User: The target is an N-acetyltransferase domain-containing protein.

Target sequence: MEIPIKIIQASKSDLPEIGALQTSSFPAEKQQLSHILEESIRKCADTFLLARDENQLLGYILSSPQSDNPQCLKVHSLVIESDHQRQGLGTLLLAALKEVAVELDYKGIRLESPDELLSYFEMNGFVDEEATLLYATSQGYSMIWFNPFYLEEQ

Starting minibinder: SSDEIRAILIRLADFLSANEKARVAVQGMTREELVEFIREKGFSDDPEELNALVDMAESLRRKTEAARQ

This is the structural model for those sequences.
Amino acid sequence: MEIPIKIIQASKSDLPEIGALQTSSFPAEKQQLSHILEESIRKCADTFLLARDENQLLGYILSSPQSDNPQCLKVHSLVIESDHQRQGLGTLLLAALKEVAVELDYKGIRLESPDELLSYFEMNGFVDEEATLLYATSQGYSMIWFNPFYLEEQ
Amino acid sequence: SSDEIRAILIRLADFLSANEKARVAVQGMTREELVEFIREKGFSDDPEELNALVDMAESLRRKTEAARQ
Repeated sequence: MEIPIKIIQASKSDLPEIGALQTSSFPAEKQQLSHILEESIRKCADTFLLARDENQLLGYILSSPQSDNPQCLKVHSLVIESDHQRQGLGTLLLAALKEVAVELDYKGIRLESPDELLSYFEMNGFVDEEATLLYATSQGYSMIWFNPFYLEEQ
Repeated sequence: SSDEIRAILIRLADFLSANEKARVAVQGMTREELVEFIREKGFSDDPEELNALVDMAESLRRKTEAARQ
């Protein structure tokens, strides 16, 4: 039996479910603080996307313009409910974000990938940016998806 | 359908994101060259789909140019 999945922008009323999913998915030290999530909705709802069915929040992708390069989006979190992982929801959220990035004329989407997800993000069109500092840490690899419809100014 | 064309467009965009030479090359292509590129790479061989894909790509580019005004 298939239940329809919708992609929508986050709103304040979604914060309790987002918080619960974050709590069940990460240790406390890796969670986004509540005021940061609320600020993200207030400032950047366009790029804070949820995947849900009629029963529950299934996942979300939190992104916003990169502070020192606002032509690019930075993904801060991509979270999928544990019972629904490896069923394509992450790819669906990434595809939705790519559509938003193209429509809003962003140059690209950046994220930091752990080693075990490098192949997953490469399959989704991300390429590894060479970053010696990130390679030397457990923080992961810096990756970028380039918007092929982006035209350089001038 | 529109959903199918959009899915193919995402697959094409992912290929171009990952392939810098192709990404640069398509920027200089005419419409006819782009249709043949998409067909040759295997994203579609249906003329109606090919034209819809290129129409959607051109529409996105025109929106981007308008938004930058």

Every structure and binding outcome here is computed, and none is measured.

The first trial changes binder alanine 13 to methionine. How does that alter binding?

Expert: It boosts predicted binding. Ala13, on the binder's first helix, touches only target Pro148, while methionine also reaches target Trp145 and Phe149. Its long, flexible side chain probably fills this hydrophobic patch better. Met13 is carried forward in the incumbent, the best design so far.

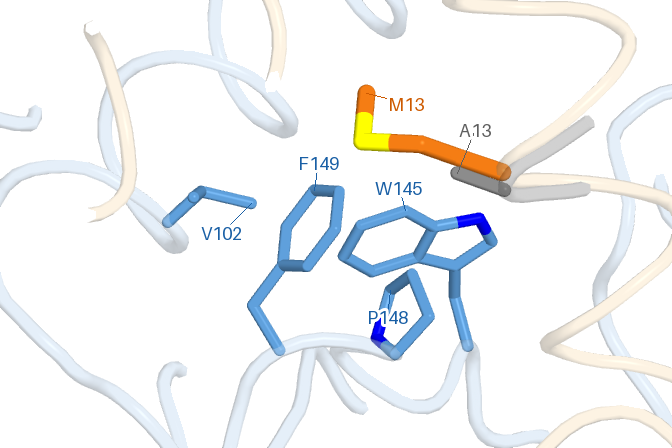
Binder alanine 13 to methionine, with the old side chain gray, the new one orange, and target Val102, Trp145, Pro148 and Phe149 blue. The close-ups each come from a single predicted structure, whose polar contacts are dashed; a bond that most other predictions lack is treated as absent in the text.

User: Is complex formation favoured or disfavoured by changing binder glutamine 27 to lysine?

Expert: Neither; the prediction is about the same. Gln27, on the second helix, only grazes target Pro148, Tyr150 and Leu151. Lysine adds a hydrogen bond to the Tyr150 backbone without evident benefit, so the incumbent stays.

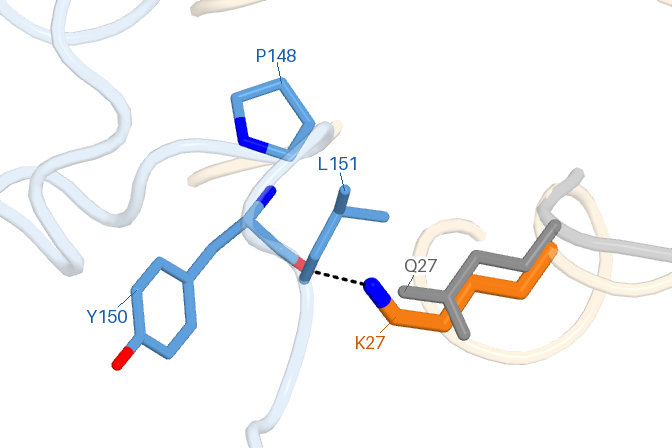
Binder glutamine 27 to lysine, beside target Pro148, Tyr150 and Leu151.

User: Does it cost anything to change binder aspartate 14 to isoleucine and lysine 63 to histidine?

Expert: Yes, predicted binding falls sharply. Binder Asp14 forms a salt bridge with target Lys98 and a hydrogen bond with target Trp145, while binder Lys63 pairs with target Glu103. The variant cannot be placed reliably, so its contacts are unknown. Losing those polar links may be the cause, but neither replacement is isolated. Both are dropped.

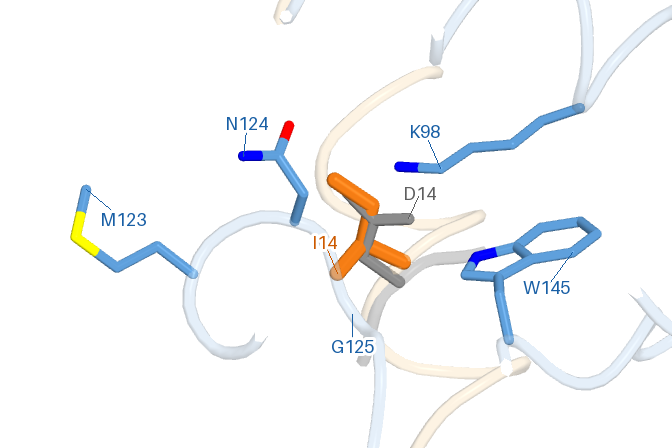
Binder aspartate 14 to isoleucine, laid onto the incumbent's pose near target Lys98, Asn124, Gly125 and Trp145.

User: Briefly, what does changing binder arginine 6 to lysine do?

Expert: It leaves modelled binding about as it is. Either side chain lies against target Glu99 and forms a salt bridge with it, so either positive group seems to serve. The incumbent keeps Arg6.

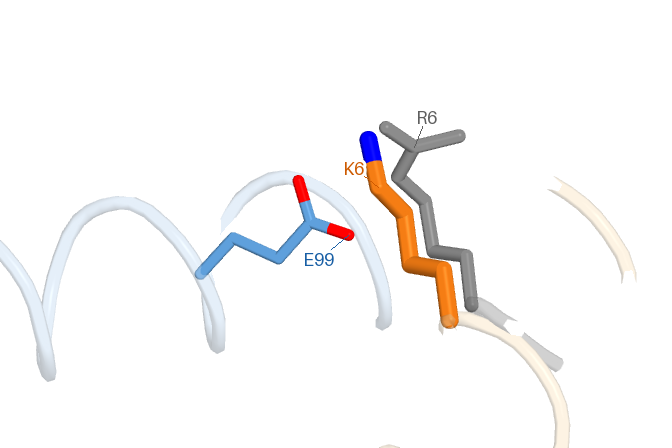
Binder arginine 6 to lysine, next to target Glu99.

User: Do binder alanine 57 to leucine and arginine 68 to leucine together favour or disfavour the complex?

Expert: They disfavour it in the prediction. Both sit on the fourth helix, where residue 57 touches target Phe149 either way. Binder Leu68 rests on target Leu151, giving up arginine's salt bridge to target Asp105 and hydrogen bond to target Gln154. That may be a poor trade, though the added bulk at 57 could also matter. Neither is kept.

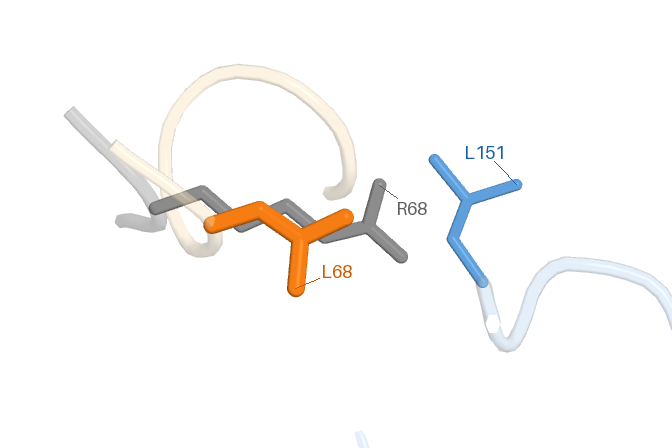
Binder arginine 68 to leucine near target Leu151, with the old binder laid onto the new pose.

User: Is there a cost to changing binder serine 17 to leucine?

Expert: Yes, a large predicted loss. Ser17, on the first helix, sits against target Trp145 and Phe146 and hydrogen-bonds to the target backbone at Gly125 and Phe146. No dependable bound structure emerges with leucine, which lacks the hydroxyl and is probably too bulky for so close an approach. Ser17 stays.

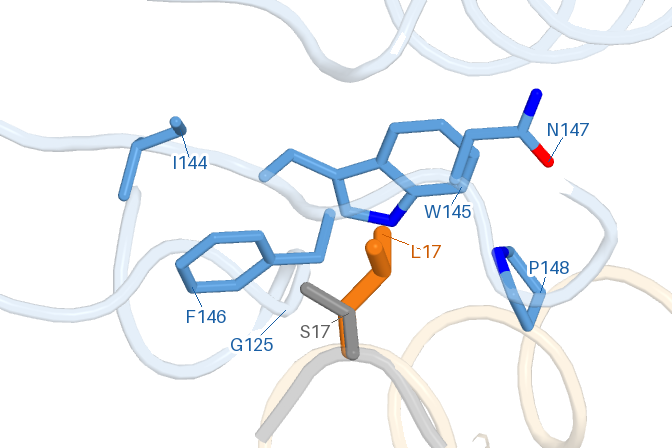
Binder serine 17 to leucine, laid onto the incumbent's pose among target Gly125, Trp145, Phe146 and Pro148.

User: How does binding respond to changing binder aspartate 14 to asparagine?

Expert: It is expected to stay much the same. Asparagine swaps the salt bridge to target Lys98 for a hydrogen bond, keeps the bond to target Trp145, and still fits against target Asn124 and Gly125. Size and hydrogen bonding thus appear to matter more here than charge. The incumbent is unchanged.

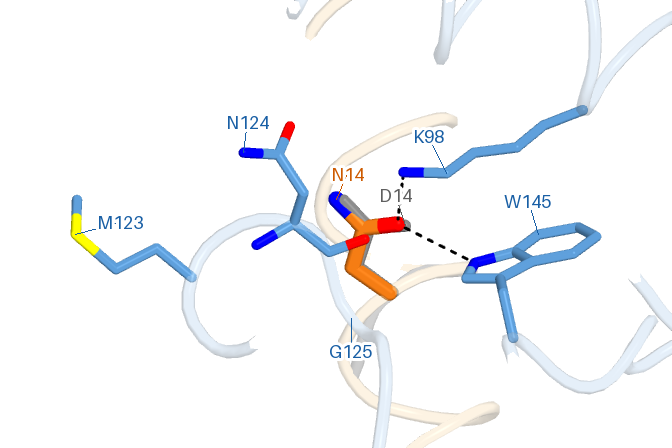
Binder aspartate 14 to asparagine, with target Lys98, Asn124, Gly125 and Trp145.

User: Is the complex favoured or disfavoured by binder arginine 6 to lysine plus arginine 61 to methionine?

Expert: Neither, by the prediction. Binder Lys6 again preserves the salt bridge to target Glu99. Binder Met61 keeps arginine's contact with target Phe149 but loses the one with Leu151, whose backbone gains a hydrogen bond from binder Arg68. Neither replacement is adopted.

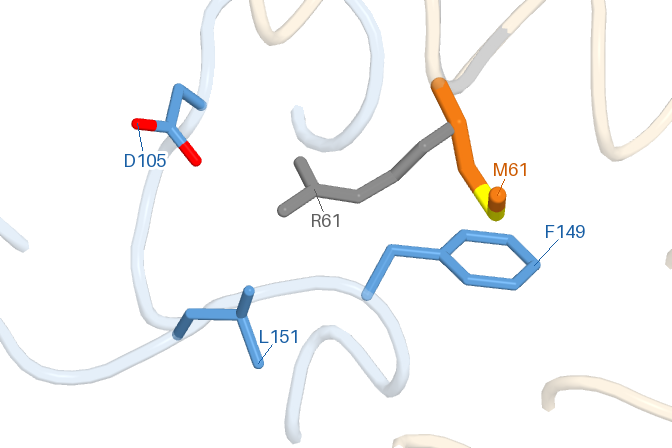
Binder arginine 61 to methionine, near target Asp105, Phe149 and Leu151.

User: Do we lose anything with binder alanine 22 to aspartate and leucine 60 to tyrosine?

Expert: No, predicted binding improves. Binder Leu60 touches only target Val102, whereas tyrosine spans Val102 and Phe149. Binder residue 22 has no lasting target contact in either form. The ring's wider reach over nonpolar surface is a plausible explanation, but the pair leaves the credit unsettled. Both join the incumbent.

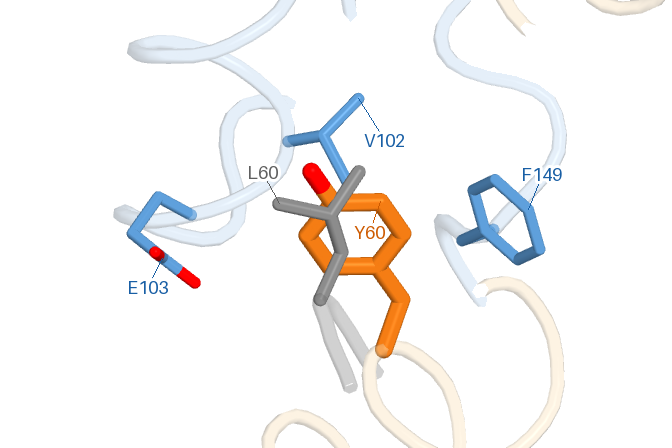
Binder leucine 60 to tyrosine, with target Val102, Glu103 and Phe149.

User: What is the effect of binder aspartate 14 to phenylalanine?

Expert: It severely erodes predicted binding. The variant has no trustworthy placement on the target. A large nonpolar ring cannot reproduce aspartate's polar links to target Lys98 and Trp145, and may crowd target Asn124 and Gly125. That reading also fits the tolerance for asparagine. Asp14 stays.

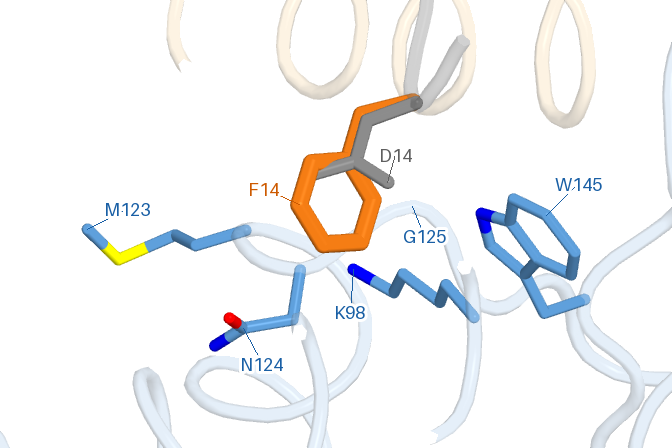
Binder aspartate 14 to phenylalanine, laid onto the incumbent's pose by target Lys98, Asn124, Gly125 and Trp145.

User: Does binder methionine 13 to phenylalanine favour or disfavour the complex?

Expert: It disfavours the modelled complex. Phenylalanine still meets target Pro148 and Phe149 but loses Trp145. Hydrophobicity alone seems insufficient, perhaps because a rigid ring cannot follow the surface as methionine does. The incumbent keeps Met13.

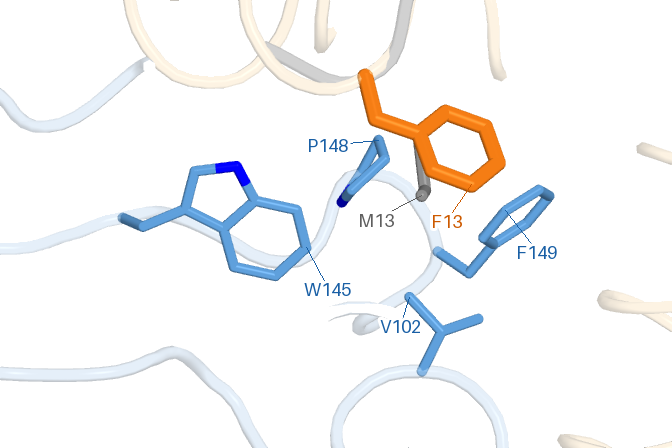
Binder methionine 13 to phenylalanine, among target Val102, Trp145, Pro148 and Phe149.

User: Does changing binder arginine 23 to valine cost any binding?

Expert: Yes, a great deal in the prediction. Arg23 reaches from the second helix to target Phe146 and Pro148, while valine touches only Pro148. Arginine makes no salt bridge to the target here, so its value may lie in being long enough to cover Phe146. It is retained.

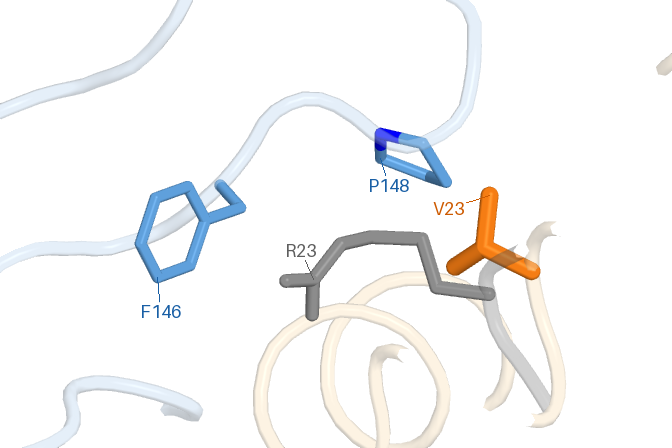
Binder arginine 23 to valine, beside target Phe146 and Pro148.

User: What happens with binder methionine 13 to serine and glutamine 27 to tyrosine?

Expert: Predicted binding weakens. Binder Ser13 keeps target Pro148 but loses Trp145 and Phe149. Binder Tyr27 does what Gln27 does in the current incumbent, bonding to the backbone of target Tyr150 and touching Leu151. Lost packing at 13 is the likelier cause, though it is not isolated. Both replacements are dropped.

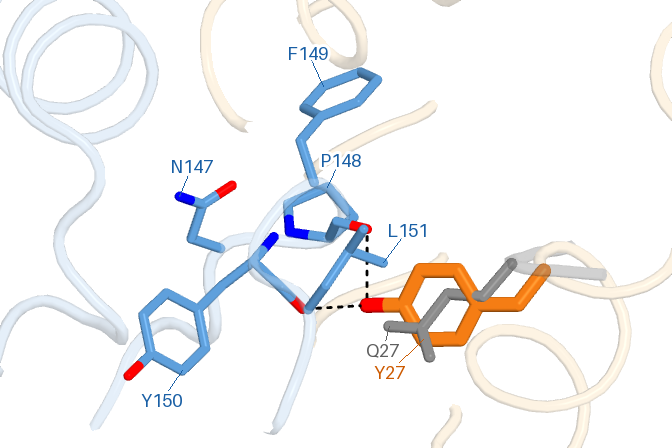
Binder glutamine 27 to tyrosine, along the target loop from Asn147 to Leu151.

User: Is complex formation favoured or disfavoured by binder methionine 13 to tyrosine with arginine 68 to threonine?

Expert: Strongly disfavoured, as modelled. Binder Tyr13 keeps methionine's partners and adds target Val102. Binder Thr68, however, loses arginine's salt bridge to target Asp105 and its hold on target Tyr150 and Leu151, and binder Tyr60 leaves target Phe149. The shorter side chain at 68, crowding at 13, or both could be responsible. The incumbent stands.

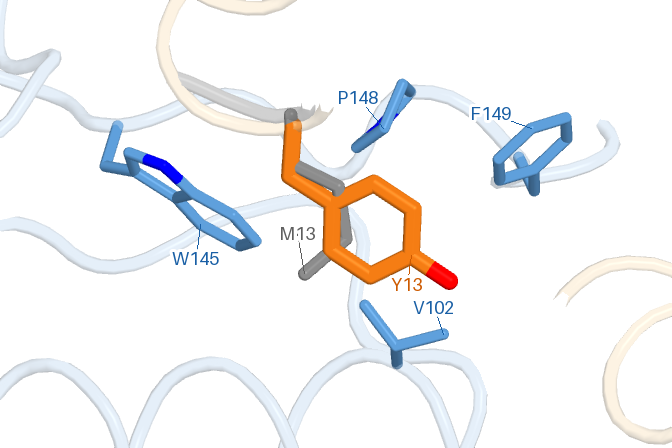
Binder methionine 13 to tyrosine, with target Val102, Trp145, Pro148 and Phe149.

User: Do we give up any binding by changing binder threonine 64 to serine?

Expert: No, binding is predicted to gain. Thr64, on the fourth helix, only brushes target Asp105 and Phe149. Serine hydrogen-bonds to Asp105 and the backbone of target Leu151, and rests against Leu151 too. Removing the methyl group may let the hydroxyl settle closer. Ser64 enters the incumbent.

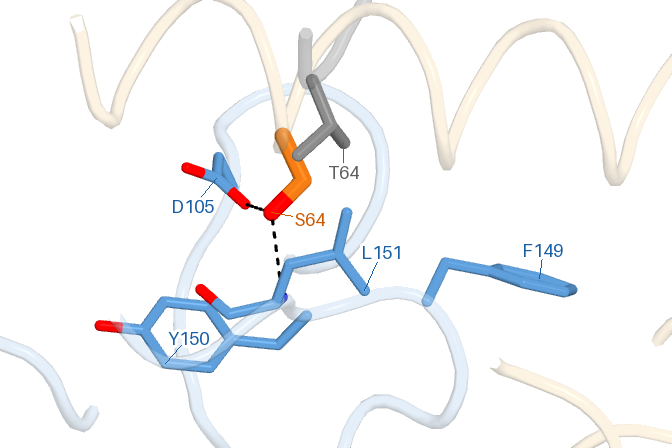
Binder threonine 64 to serine, near target Asp105, Phe149, Tyr150 and Leu151.

User: How do binder tyrosine 60 to histidine and serine 64 to histidine change binding?

Expert: They erode it in the prediction. Binder His60 keeps target Val102 and Phe149 but loses Glu103, while binder His64 retains serine's hydrogen bonds and adds packing. Elsewhere, binder Leu9 and Arg61 lose target Phe149, and binder Glu65 loses target Leu151. The fit may have shifted, through either replacement or both. Neither is kept.

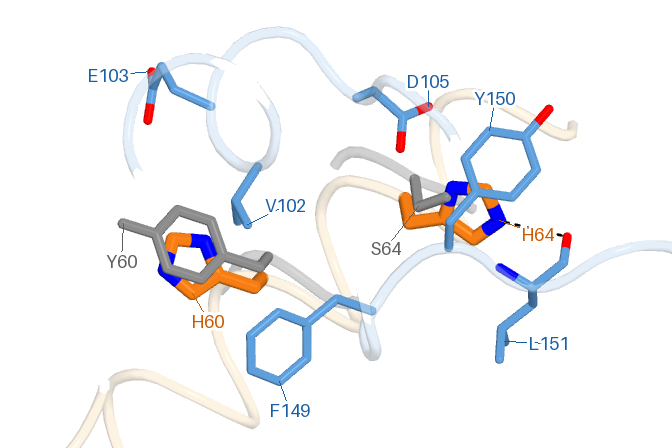
Binder tyrosine 60 to histidine and serine 64 to histidine, with target Val102, Glu103, Asp105 and Phe149 to Leu151.

User: Does binder glutamine 27 to arginine favour or disfavour the complex?

Expert: Neither; predicted formation is essentially unaffected. Arginine gives up the backbone bond to target Tyr150 and the contact with Leu151, merely skimming target Pro148 and Tyr150. As in the lysine trial, that bond appears to count for little. Gln27 stays.

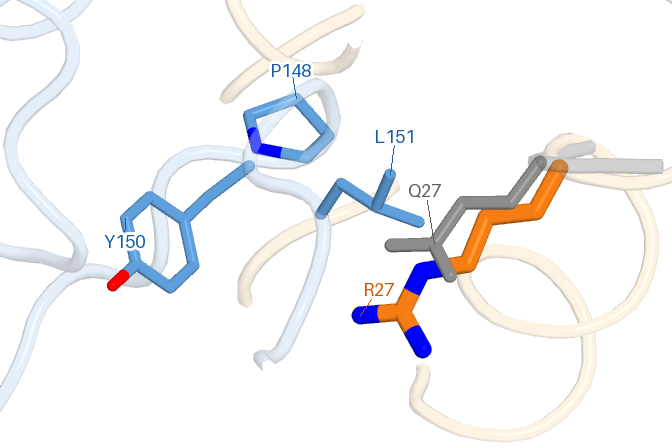
Binder glutamine 27 to arginine, beside target Pro148, Tyr150 and Leu151.

User: Is there a cost to binder methionine 13 to glutamine together with glutamine 27 to phenylalanine?

Expert: Yes, predicted binding drops. Binder Gln13 still touches target Trp145, Pro148 and Phe149 but misses Val102, which methionine now reaches. Binder Phe27 lies on target Phe149, Tyr150 and Leu151 without the backbone hydrogen bond. A polar amide at 13 may suit the hydrophobic patch poorly, though the two effects cannot be separated. The incumbent holds.

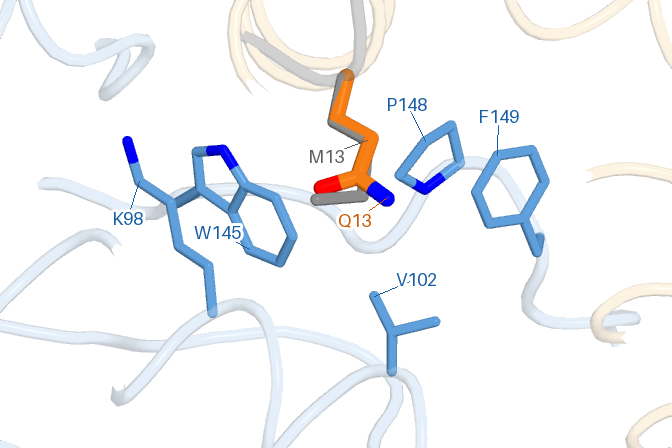
Binder methionine 13 to glutamine, among target Lys98, Val102, Trp145, Pro148 and Phe149.

User: Which design is best overall?

Expert: The one combining alanine 13 to methionine, alanine 22 to aspartate, leucine 60 to tyrosine and threonine 64 to serine. It is predicted to bind far better than the starting binder, with a confidently modelled interface.

Its sequence: SSDEIRAILIRLMDFLSANEKDRVAVQGMTREELVEFIREKGFSDDPEELNALVDMAESYRRKSEAARQ

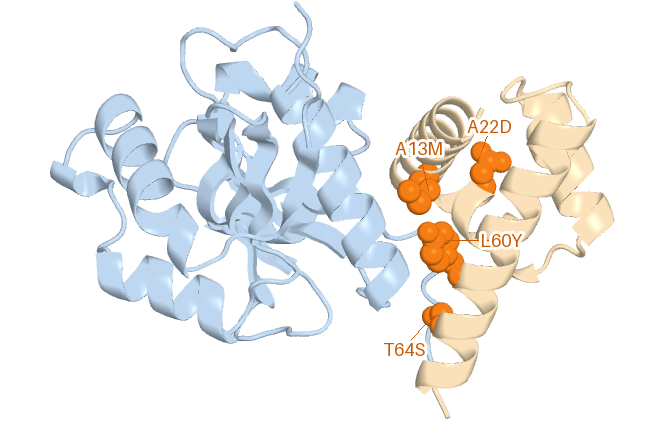
The whole final complex, with the target pale blue, the binder pale orange, and side chains that differ from the start as orange spheres.

User: What does this target want from a binder?

Expert: The predictions favour hydrophobic packing flanked by closely fitted polar groups. Flexible methionine at binder position 13 covers target Val102, Trp145, Pro148 and Phe149. Tyrosine at binder position 60 extends that cover, though its support comes only from paired replacements.

They also favour a compact hydrogen-bonding side chain, aspartate or asparagine, at binder position 14, serines at 17 and 64 to meet the target backbone, and arginine's reach at 23. Binder Arg68, opposite target Asp105, seems worth keeping, again on paired evidence. Binder position 6 accepts arginine or lysine, and 27 tolerates both as well as glutamine.

The binder choices to avoid, by these predictions, are bulky nonpolar side chains at 14 or 17, a short one at 23, and a tiny residue or rigid ring at 13.